Designing a nanobody against a CpXC domain-containing protein

A tryptophan, set on a strand just before a glycine-rich loop, is the most distinctive residue on the surface considered here. It belongs to the target, a CpXC domain-containing protein from Actinomycetes, whose sequence below may be just one domain. The binder is a nanobody (VHH), with the variable loops CDR1, CDR2 and CDR3. All structures and effects on binding come from computation, and none has been checked by experiment.

Target sequence: MTEFGCARCSGEDALTALAFCTTRLNKTHRLVERSHFSISLRRCPECGQSFAAIFTEFVDTSGGEDAQYFDFVPLTTAEVSTLAAQGARIDLAELGALGSVRRRLSSSWPTGGEKEIAWRTDSLSVREGH

Starting nanobody: EVQLVESGGGLVQAGGSLGLSCSASGLRFRSHIMGWYRQAPGKQREFVARIRSPSNIKYADTVKGRFTISRDNAKNTVYLQMNSLKPEDTAVYYCSSENVFDLNYWGQGTLVTVSS

Structure prediction before any mutation:
């Protein structure tokens, strides 16, 4: 299995990796930019690793605890090309499948739950927020 | 530009009350946990209170029962009502915010002095 990234963008400590990825990755493409949903492609300036950065928010009209999810899915060069070519018509099911078969950096904050920052290998379902 | 601006600090006698407010701009206010920290001279900044929603609030043990945090999402403002103030509550009080991106923002602080 080909490993992704370097010690900075992809190190074992998810909190440290998130702080780096949130502030230091160069945004190379803006595929979707909506109020509750965004997808961008970003690239590590240290090692060149690309990621899909996915933000989804679901408004909680009853309790005011909007669910928020922010994921960095590492991408191969071929996958970057495929997603960039799709642009705003990006296939969300395909993106979710990529995030489900590899380690991704996740910051999740469900309604009624605690914020969790972790490397995850479980299923990713990419859906538009509201 | 995100800005957090505290107001309401001042001098108050022990046993008194004081209300602080913090106005936020440049952010999606409802998507942030809002909070208050304080720093007394020569001490580290310490947690006071945080609020995600009216049903999701946390207080430091030292202020429970005396302080109340609330927020008004329509006004992009978070409040700290401080009752039964003690000289030990003397500090600079800082407004804070936190989001899913783990980006933390801080205000410049407002001084609260509680005299005997």
């Amino acid at each position: 299995m080909t490993e992704f990234g370097c010690a900075r963008c992809s190190g074992e400590d998810a909190l440290t990796a998130l702080a780096f990825c949130t502030t230091r990755l160069n945004k190379t493409h803006r595929l979707v930019e909506r109020s509750h949903f965004s997808i961008s492609l970003r690239r590590c300036p240290e090692c060149g690793q690309s990621f899909a950065a996915i933000f989804t928010e679901f408004v909680d009209t009853s309790g005011g605890e909007d669910a928020q999810y922010f994921d960095f899915v590492p991408l191969t060069t071929a996958e970057v090309s495929t997603l960039a070519a799709q642009g705003a018509r990006i296939d969300l099911a395909e993106l979710g499948a990529l995030g489900s078969v590899r380690r991704r950096l996740s910051s999740s904050w469900p309604t009624g739950g605690e914020k969790e920052i972790a490397w995850r290998t479980d299923s990713l379902s990419v859906r538009e927020g509201h | 530009e995100v800005q957090l601006v505290e107001s309401g600090g001042g001098l108050v006698q022990a046993g008194g009350s004081l209300g602080l407010s913090c106005s936020a701009s440049g952010l999606r206010f409802r998507s942030h946990i809002m909070g208050w920290y304080r720093q007394a001279p020569g001490k580290q900044r310490e947690f006071v209170a945080r609020i995600r929603s009216p049903s999701n609030i946390k207080y430091a043990d030292t202020v429970k029962g005396r302080f109340t945090i609330s927020r008004d999402n329509a006004k992009n403002t978070v409040y700290l009502q401080m009752n039964s103030l003690k000289p030990e509550d003397t500090a600079v009080y800082y407004c804070s915010s936190e989001n899913v991106f783990d980006l933390n923002y801080w205000g410049q602080g407002t001084l609260v002095t509680v005299s005997s």

Residues are numbered sequentially along each chain, not by an antibody scheme. Every change is made in the binder, and each mutant is compared with the parent sequence, meaning the best design up to that point. At the outset, the model cannot place the nanobody on the target with confidence.

1. What does V100I do in CDR3? The mutant scores about level with the parent sequence. Isoleucine lengthens a branched, hydrophobic side chain by one carbon, but neither design has a reliable pose, so there are no contacts to compare. V100 stays.

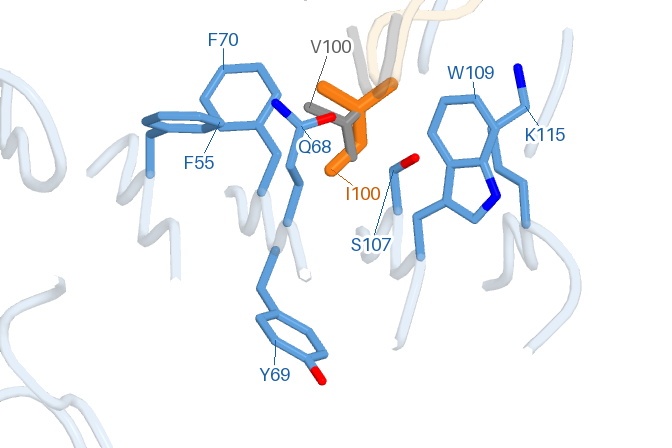
V100I is shown near target F55, Q68, F70, S107 and W109, with the old side chain in gray, the new one in orange and target residues in blue. Each close-up shows one of several predicted models, with close polar atoms joined by dashes; the text counts only contacts that most of the models share.

2. How does S31K, in CDR1, affect the design? The calculation has no real preference between the two. A small hydroxyl gives way to a long, positively charged side chain, and the binder's placement remains uncertain. The parent sequence keeps S31.

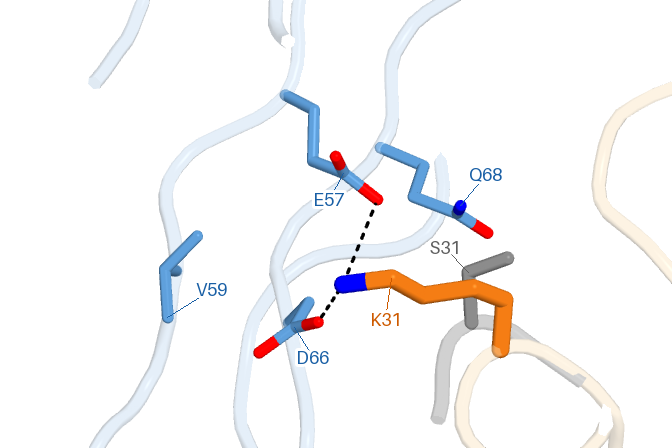
S31K is shown with target E57, V59, D66 and Q68.

3. What follows from S53D in CDR2? It is expected to hurt binding. Aspartate brings a negative charge where serine was neutral, but with no dependable pose for either design, contacts cannot explain the drop. The change is discarded.

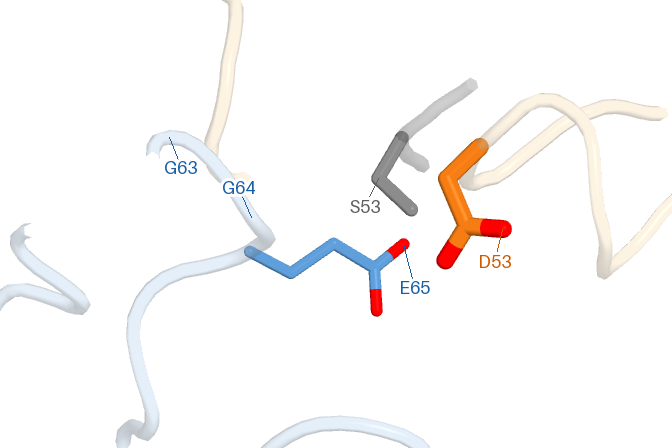
S53D is shown beside target G63, G64 and E65.

4. How does I33M fare in CDR1? The mutant is more likely to bind, by the model, and it now takes up a well-defined pose. In it, binder M33 packs against the target's tryptophan, W109. Methionine is unbranched and more flexible than isoleucine, which may let it settle against the broad indole ring. I33M joins the parent sequence.

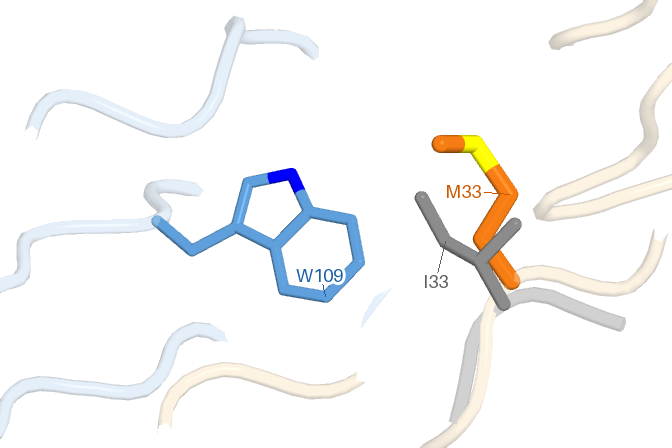
I33M is shown with target W109.

5. What is the effect of S53T in CDR2? It scores below the parent sequence. Binder S53 lies against target E65 and hydrogen-bonds to it, whereas the threonine mutant cannot be placed reliably. Threonine still has a hydroxyl, so the likely difficulty is its extra methyl group, which may crowd the target loop or turn the hydroxyl away. Serine is retained.

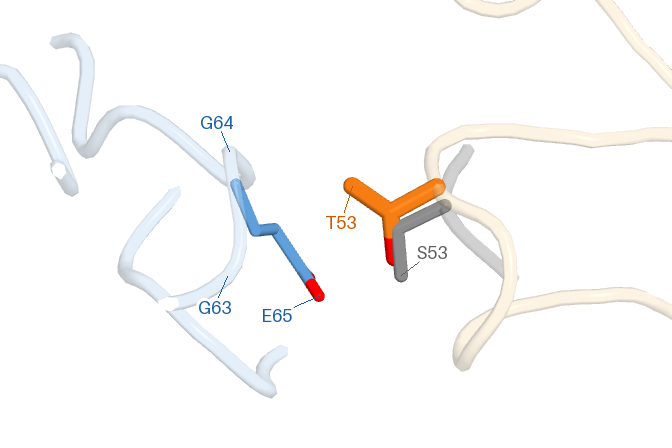
S53T is shown beside target G63, G64 and E65.

6. And S53N, at the same position? This change is strongly disfavored by the calculation. The pose in which binder S53 bonds to target E65 gives way to an uncertain one. Asparagine can donate hydrogen bonds too, but its amide is bulkier and reaches farther, suggesting that polarity alone is not enough here. It is not kept.

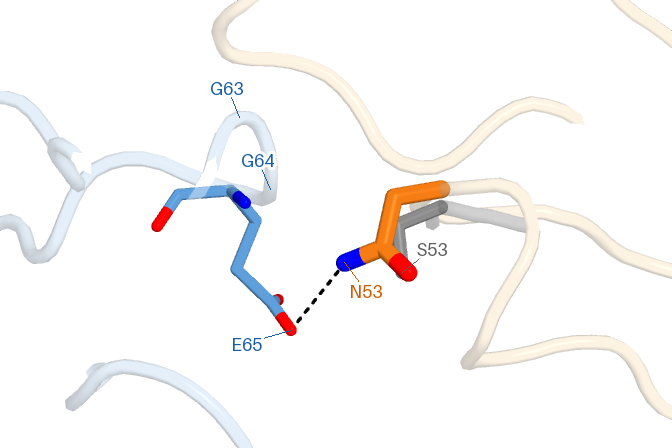
S53N is shown next to target G63, G64 and E65.

7. What happens with R50G + S53N, both in CDR2? The pair scores far below the parent sequence, and no clear pose emerges. Binder R50 only grazes target E114 in the parent sequence, and glycine removes its side chain and charge altogether. S53N does great harm by itself, so this mutant says little about R50G, except that it offers no rescue. Both changes are dropped.

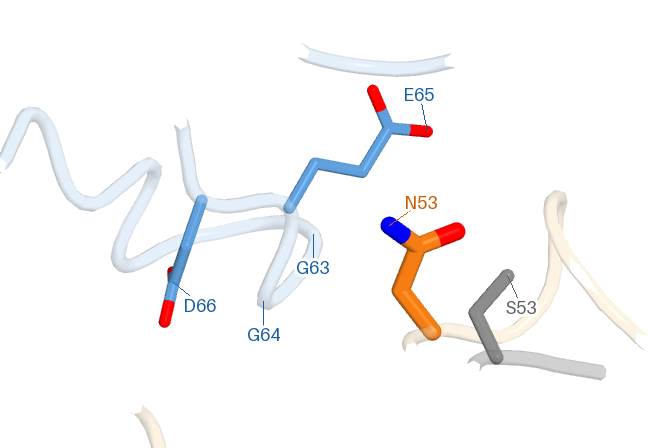
The S53N change of this pair is shown with target G63, G64, E65 and D66.

8. How does the model treat R52Y + F101Y, in CDR2 and CDR3? It rates the mutant much less likely to bind and finds no trustworthy pose. In the parent sequence, binder R52 packs against target E65 and W109, forms a salt bridge with E65, and hydrogen-bonds to the backbone of D66, W109, P110 and G113. Binder F101 rests on target F55 and F70. Tyrosine preserves the ring at 101 but cannot reproduce arginine's charge or spread of hydrogen-bond donors at 52. That makes R52Y the likelier culprit, though the pair does not isolate it. Neither change is adopted.

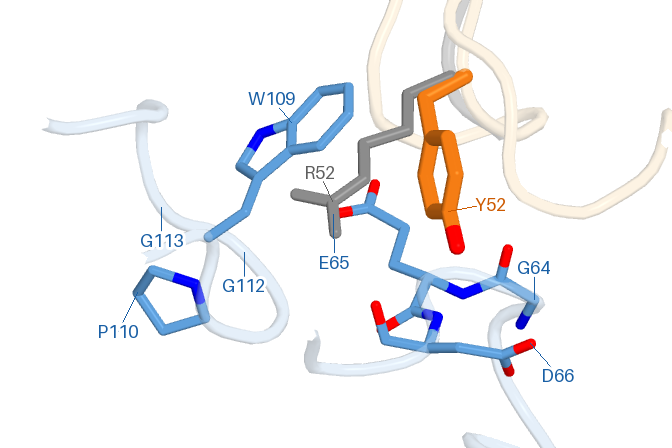
R52Y, laid onto the earlier design's pose, is shown with target E65, D66, W109, P110 and G113.

9. What does V100I do in CDR3 now that M33 is present? It is expected to help. Binder V100 packs against target F55, Q68, S107 and W109, while I100 packs against Q68, Y69, F70 and S107; both hydrogen-bond to S107 through their backbone. The longer side chain plausibly fits better among these strand residues. The same change was neutral before the binder had a defined pose, so its value appears to depend on the surrounding design. I100 is carried forward.

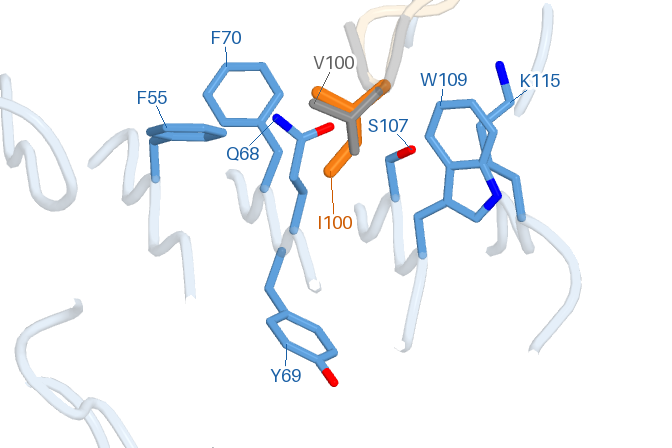
V100I is shown among target F55, Q68, Y69, F70, S107 and W109.

10. What comes of F101Y + D102G in CDR3? The calculation favors the pair. Binder Y101 keeps the packing of F101 on target T22, F55 and F70, and adds a hydrogen bond from its backbone to T22. Binder D102 had a salt bridge with target K115 and packed on I117, whereas G102 only brushes L15, L18, A19 and I117. Nearby, binder L103 gains packing on T22, and I100 trades target F70 for S108. Glycine may let the loop settle against the target helix, making up for the lost salt bridge, but neither change can be credited alone. Both enter the parent sequence.

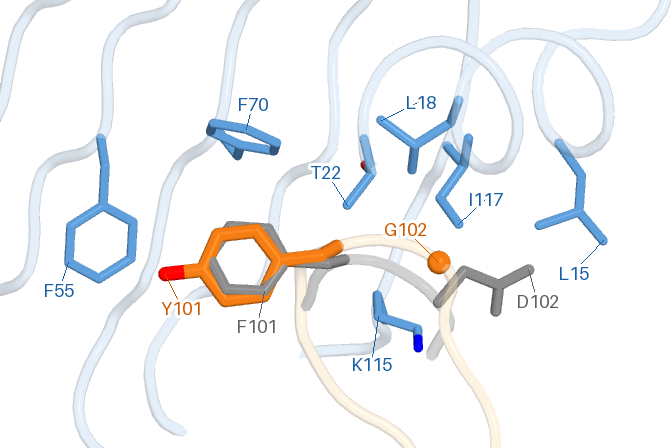
F101Y + D102G is shown with target L15, L18, T22, F55, F70, K115 and I117.

11. How does I100T compare in CDR3? It is expected to hurt badly. Binder I100 now packs against target Q68, S107, S108 and W109 and keeps its backbone bond to S107, but with threonine the pose becomes unreliable. Threonine has nearly the shape of valine, which this position accepted, so the probable cost is a polar hydroxyl where a hydrocarbon surface is needed. I100 stays.

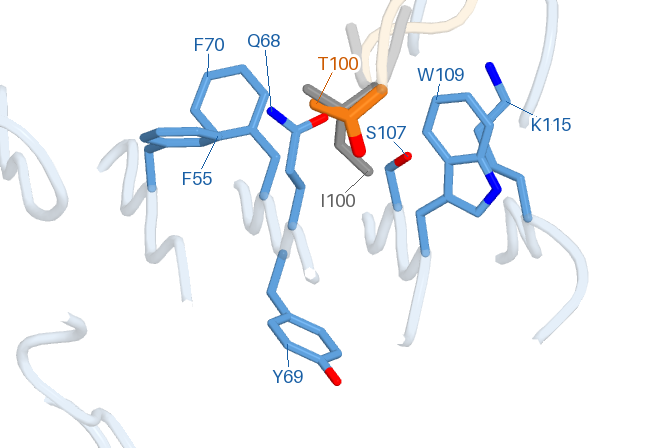
I100T is shown among target F55, Q68, F70, S107 and W109.

12. What is the result of R30K + S53M, in CDR1 and CDR2? The mutant scores far below the parent sequence. Binder K30 preserves the salt bridge that R30 makes with target D66. M53 still packs on target E65, but has no hydroxyl to make serine's hydrogen bond. Elsewhere, binder R28 loses its salt bridge with D66, and Y101 stops packing on target T22. The other replacements of S53 point suspicion at methionine, although R30K may contribute. Both are set aside.

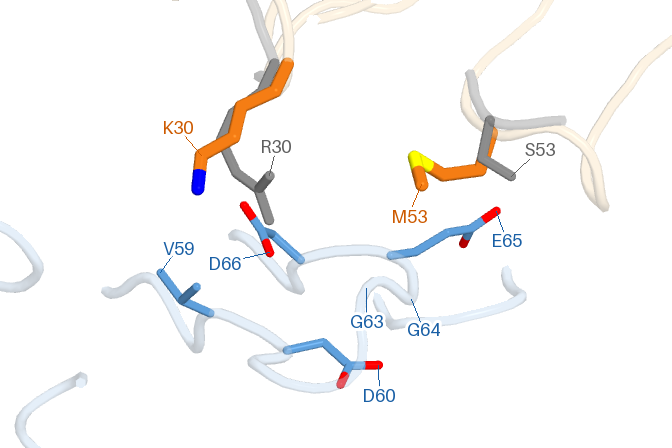
R30K + S53M is shown with target V59, D60, G63, G64, E65 and D66.

13. What does S53D do in CDR2 of the present parent sequence? By the model, it makes binding much less likely, and the defined pose is lost. Binder S53 hydrogen-bonds to target E65, whereas aspartate would bring a second negative charge up to that glutamate. Repulsion probably adds to the poor fit suggested by the neutral replacements, all larger than serine. S53 remains.

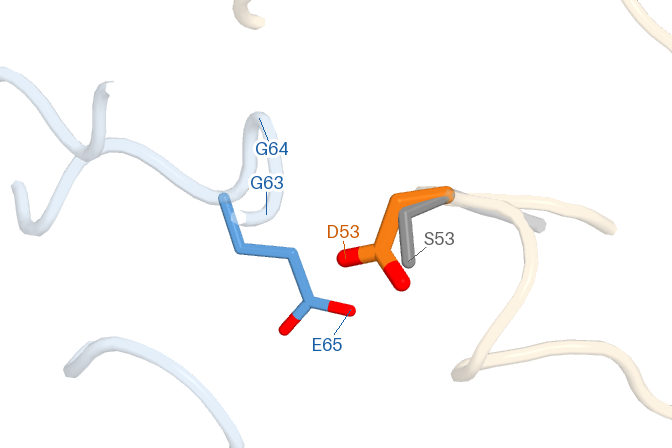
S53D, laid onto the earlier design's pose, is shown beside target G63, G64 and E65.

14. How does N99H + G102P fare in CDR3? The calculation strongly disfavors it. Binder H99 keeps the backbone hydrogen bond that N99 makes with target K115, and P102 packs on L15, L18 and A19, which glycine only skims. However, binder I100 loses contact with target S108, and Y101 loses both its backbone bond to T22 and its packing on F55. Rigid proline may distort the loop, gaining local contact at its neighbors' expense, though histidine's part cannot be separated. The parent sequence is unchanged.

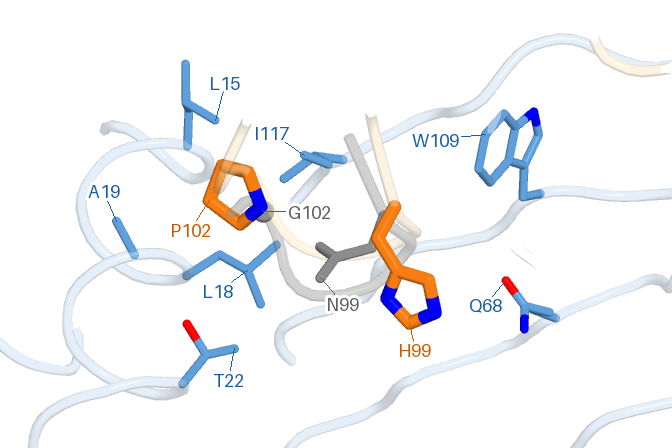
N99H + G102P is shown with target L15, L18, A19, T22, Q68 and W109.

15. What about Y101L + G102M, also in CDR3? The pair scores below the parent sequence. Binder L101 still packs on target T22 and F70, but lacks the F55 contact and the backbone bond to T22 seen with Y101. M102 packs on target L15 and I117, which glycine scarcely reaches, while binder L103 loses its contact with T22. Leucine may cover the target's two phenylalanines less well than a ring does, or methionine may push the loop off the helix. Neither change is kept.

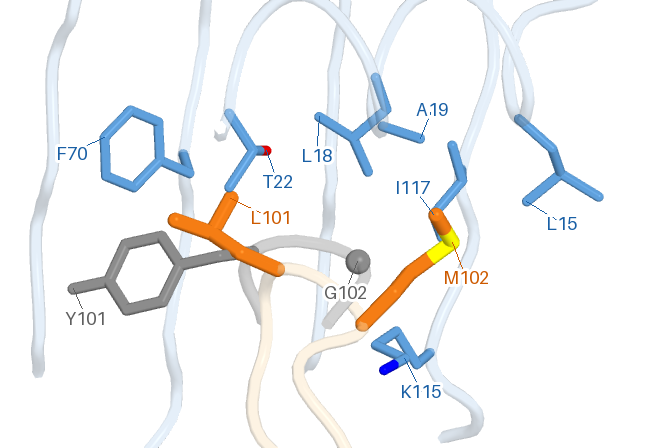
Y101L + G102M is shown with target L15, L18, A19, T22, F70 and I117.

16. What is the effect of R52E in CDR2? A large loss of binding is expected, and the model can no longer position the nanobody with confidence. Glutamate would put a negative charge where binder R52 pairs with target E65. It also cannot donate arginine's hydrogen bonds to the backbone of target D66, W109, P110 and G113. Made alone, this change supports the earlier suspicion that position 52 needs arginine's chemistry. R52 is retained.

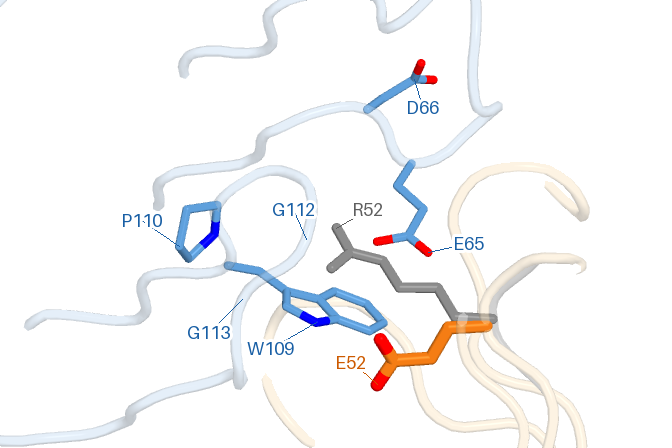
R52E, laid onto the earlier design's pose, is shown with target E65, D66, W109, P110 and G113.

17. How does I100H do in CDR3? It falls far below the parent sequence in score and leaves the pose undetermined. Histidine puts a flat, polar ring where binder I100 fits against target Q68, S107, S108 and W109. Taken with threonine, this suggests that the spot prefers a branched hydrocarbon to a polar side chain, whether smaller or larger. Isoleucine stays.

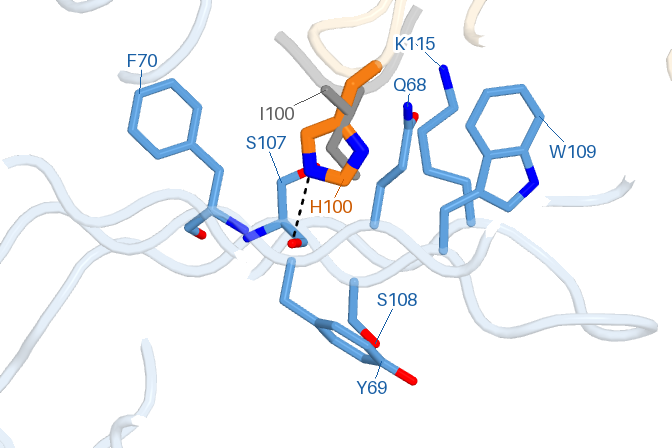
I100H is shown among target Q68, Y69, F70, S107, S108 and W109.

18. What happens with S55R + Y101F, in CDR2 and CDR3? The mutant is more likely to bind, by the model. Binder S55 makes only glancing contact with target E65, and R55 is similarly light on D60, G63 and E65. Binder F101 keeps the backbone bond to target T22 and the packing on target F55 and F70, though it no longer packs on T22. These contacts do not clearly explain the gain. Arginine's charge may suit the acidic loop from a distance, and tyrosine's hydroxyl appears dispensable, but the two effects are not separated. Both changes are kept.

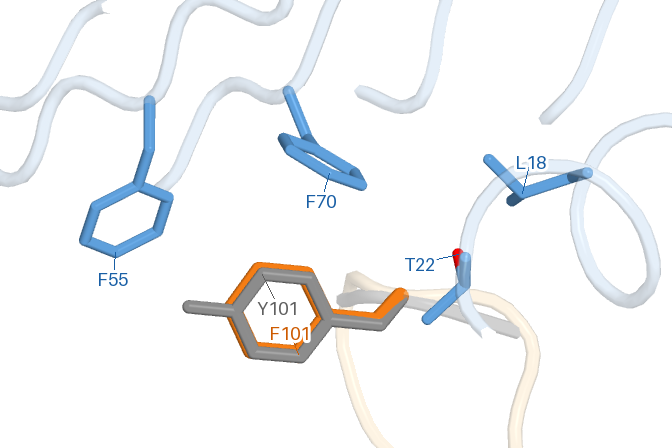
The Y101F change of this pair is shown with target L18, T22, F55 and F70.

The best design overall is this last mutant, which differs from the start by I33M + S55R + V100I + D102G, position 101 having returned to phenylalanine. It scores far above the starting nanobody, and its interface is predicted with confidence.

Final nanobody: EVQLVESGGGLVQAGGSLGLSCSASGLRFRSHMMGWYRQAPGKQREFVARIRSPRNIKYADTVKGRFTISRDNAKNTVYLQMNSLKPEDTAVYYCSSENIFGLNYWGQGTLVTVSS

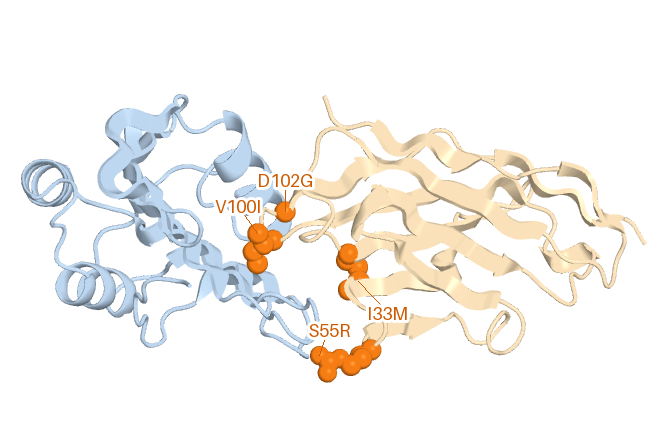
The whole final complex is shown with the target in pale blue, the binder in pale orange and the side chains that differ from the start as orange spheres.

What, then, does this target want from a binder? Around its acidic loop, the predictions favor positive charge and well-placed hydrogen-bond donors. Binder R52 is central, pairing with target E65, lying against W109 and bonding to the nearby backbone. Next to it, position 53 does best as a small serine that bonds to E65. In the final model, binder R28 forms salt bridges with target E57 and D66, R30 with D66, R50 with E114, and E98 with K115, although none of these positions was varied alone.

For packing, the predictions favor a flexible methionine at binder position 33 against target W109, isoleucine at 100 against Q68, S107 and S108, and an aromatic ring at 101 against F55 and F70. The backbone of binder residues 99, 100 and 101 bonds to target K115, S107 and T22 respectively, and binder L103 packs on T22. Glycine at 102 and arginine at 55 belong to favored mutants, though each arrived with another change.

The predictions argue against replacing binder R52, putting larger or acidic side chains at 53, and putting polar ones at 100. They also suggest caution with proline or methionine at 102, since the mutants that gain packing there lose contacts elsewhere along CDR3.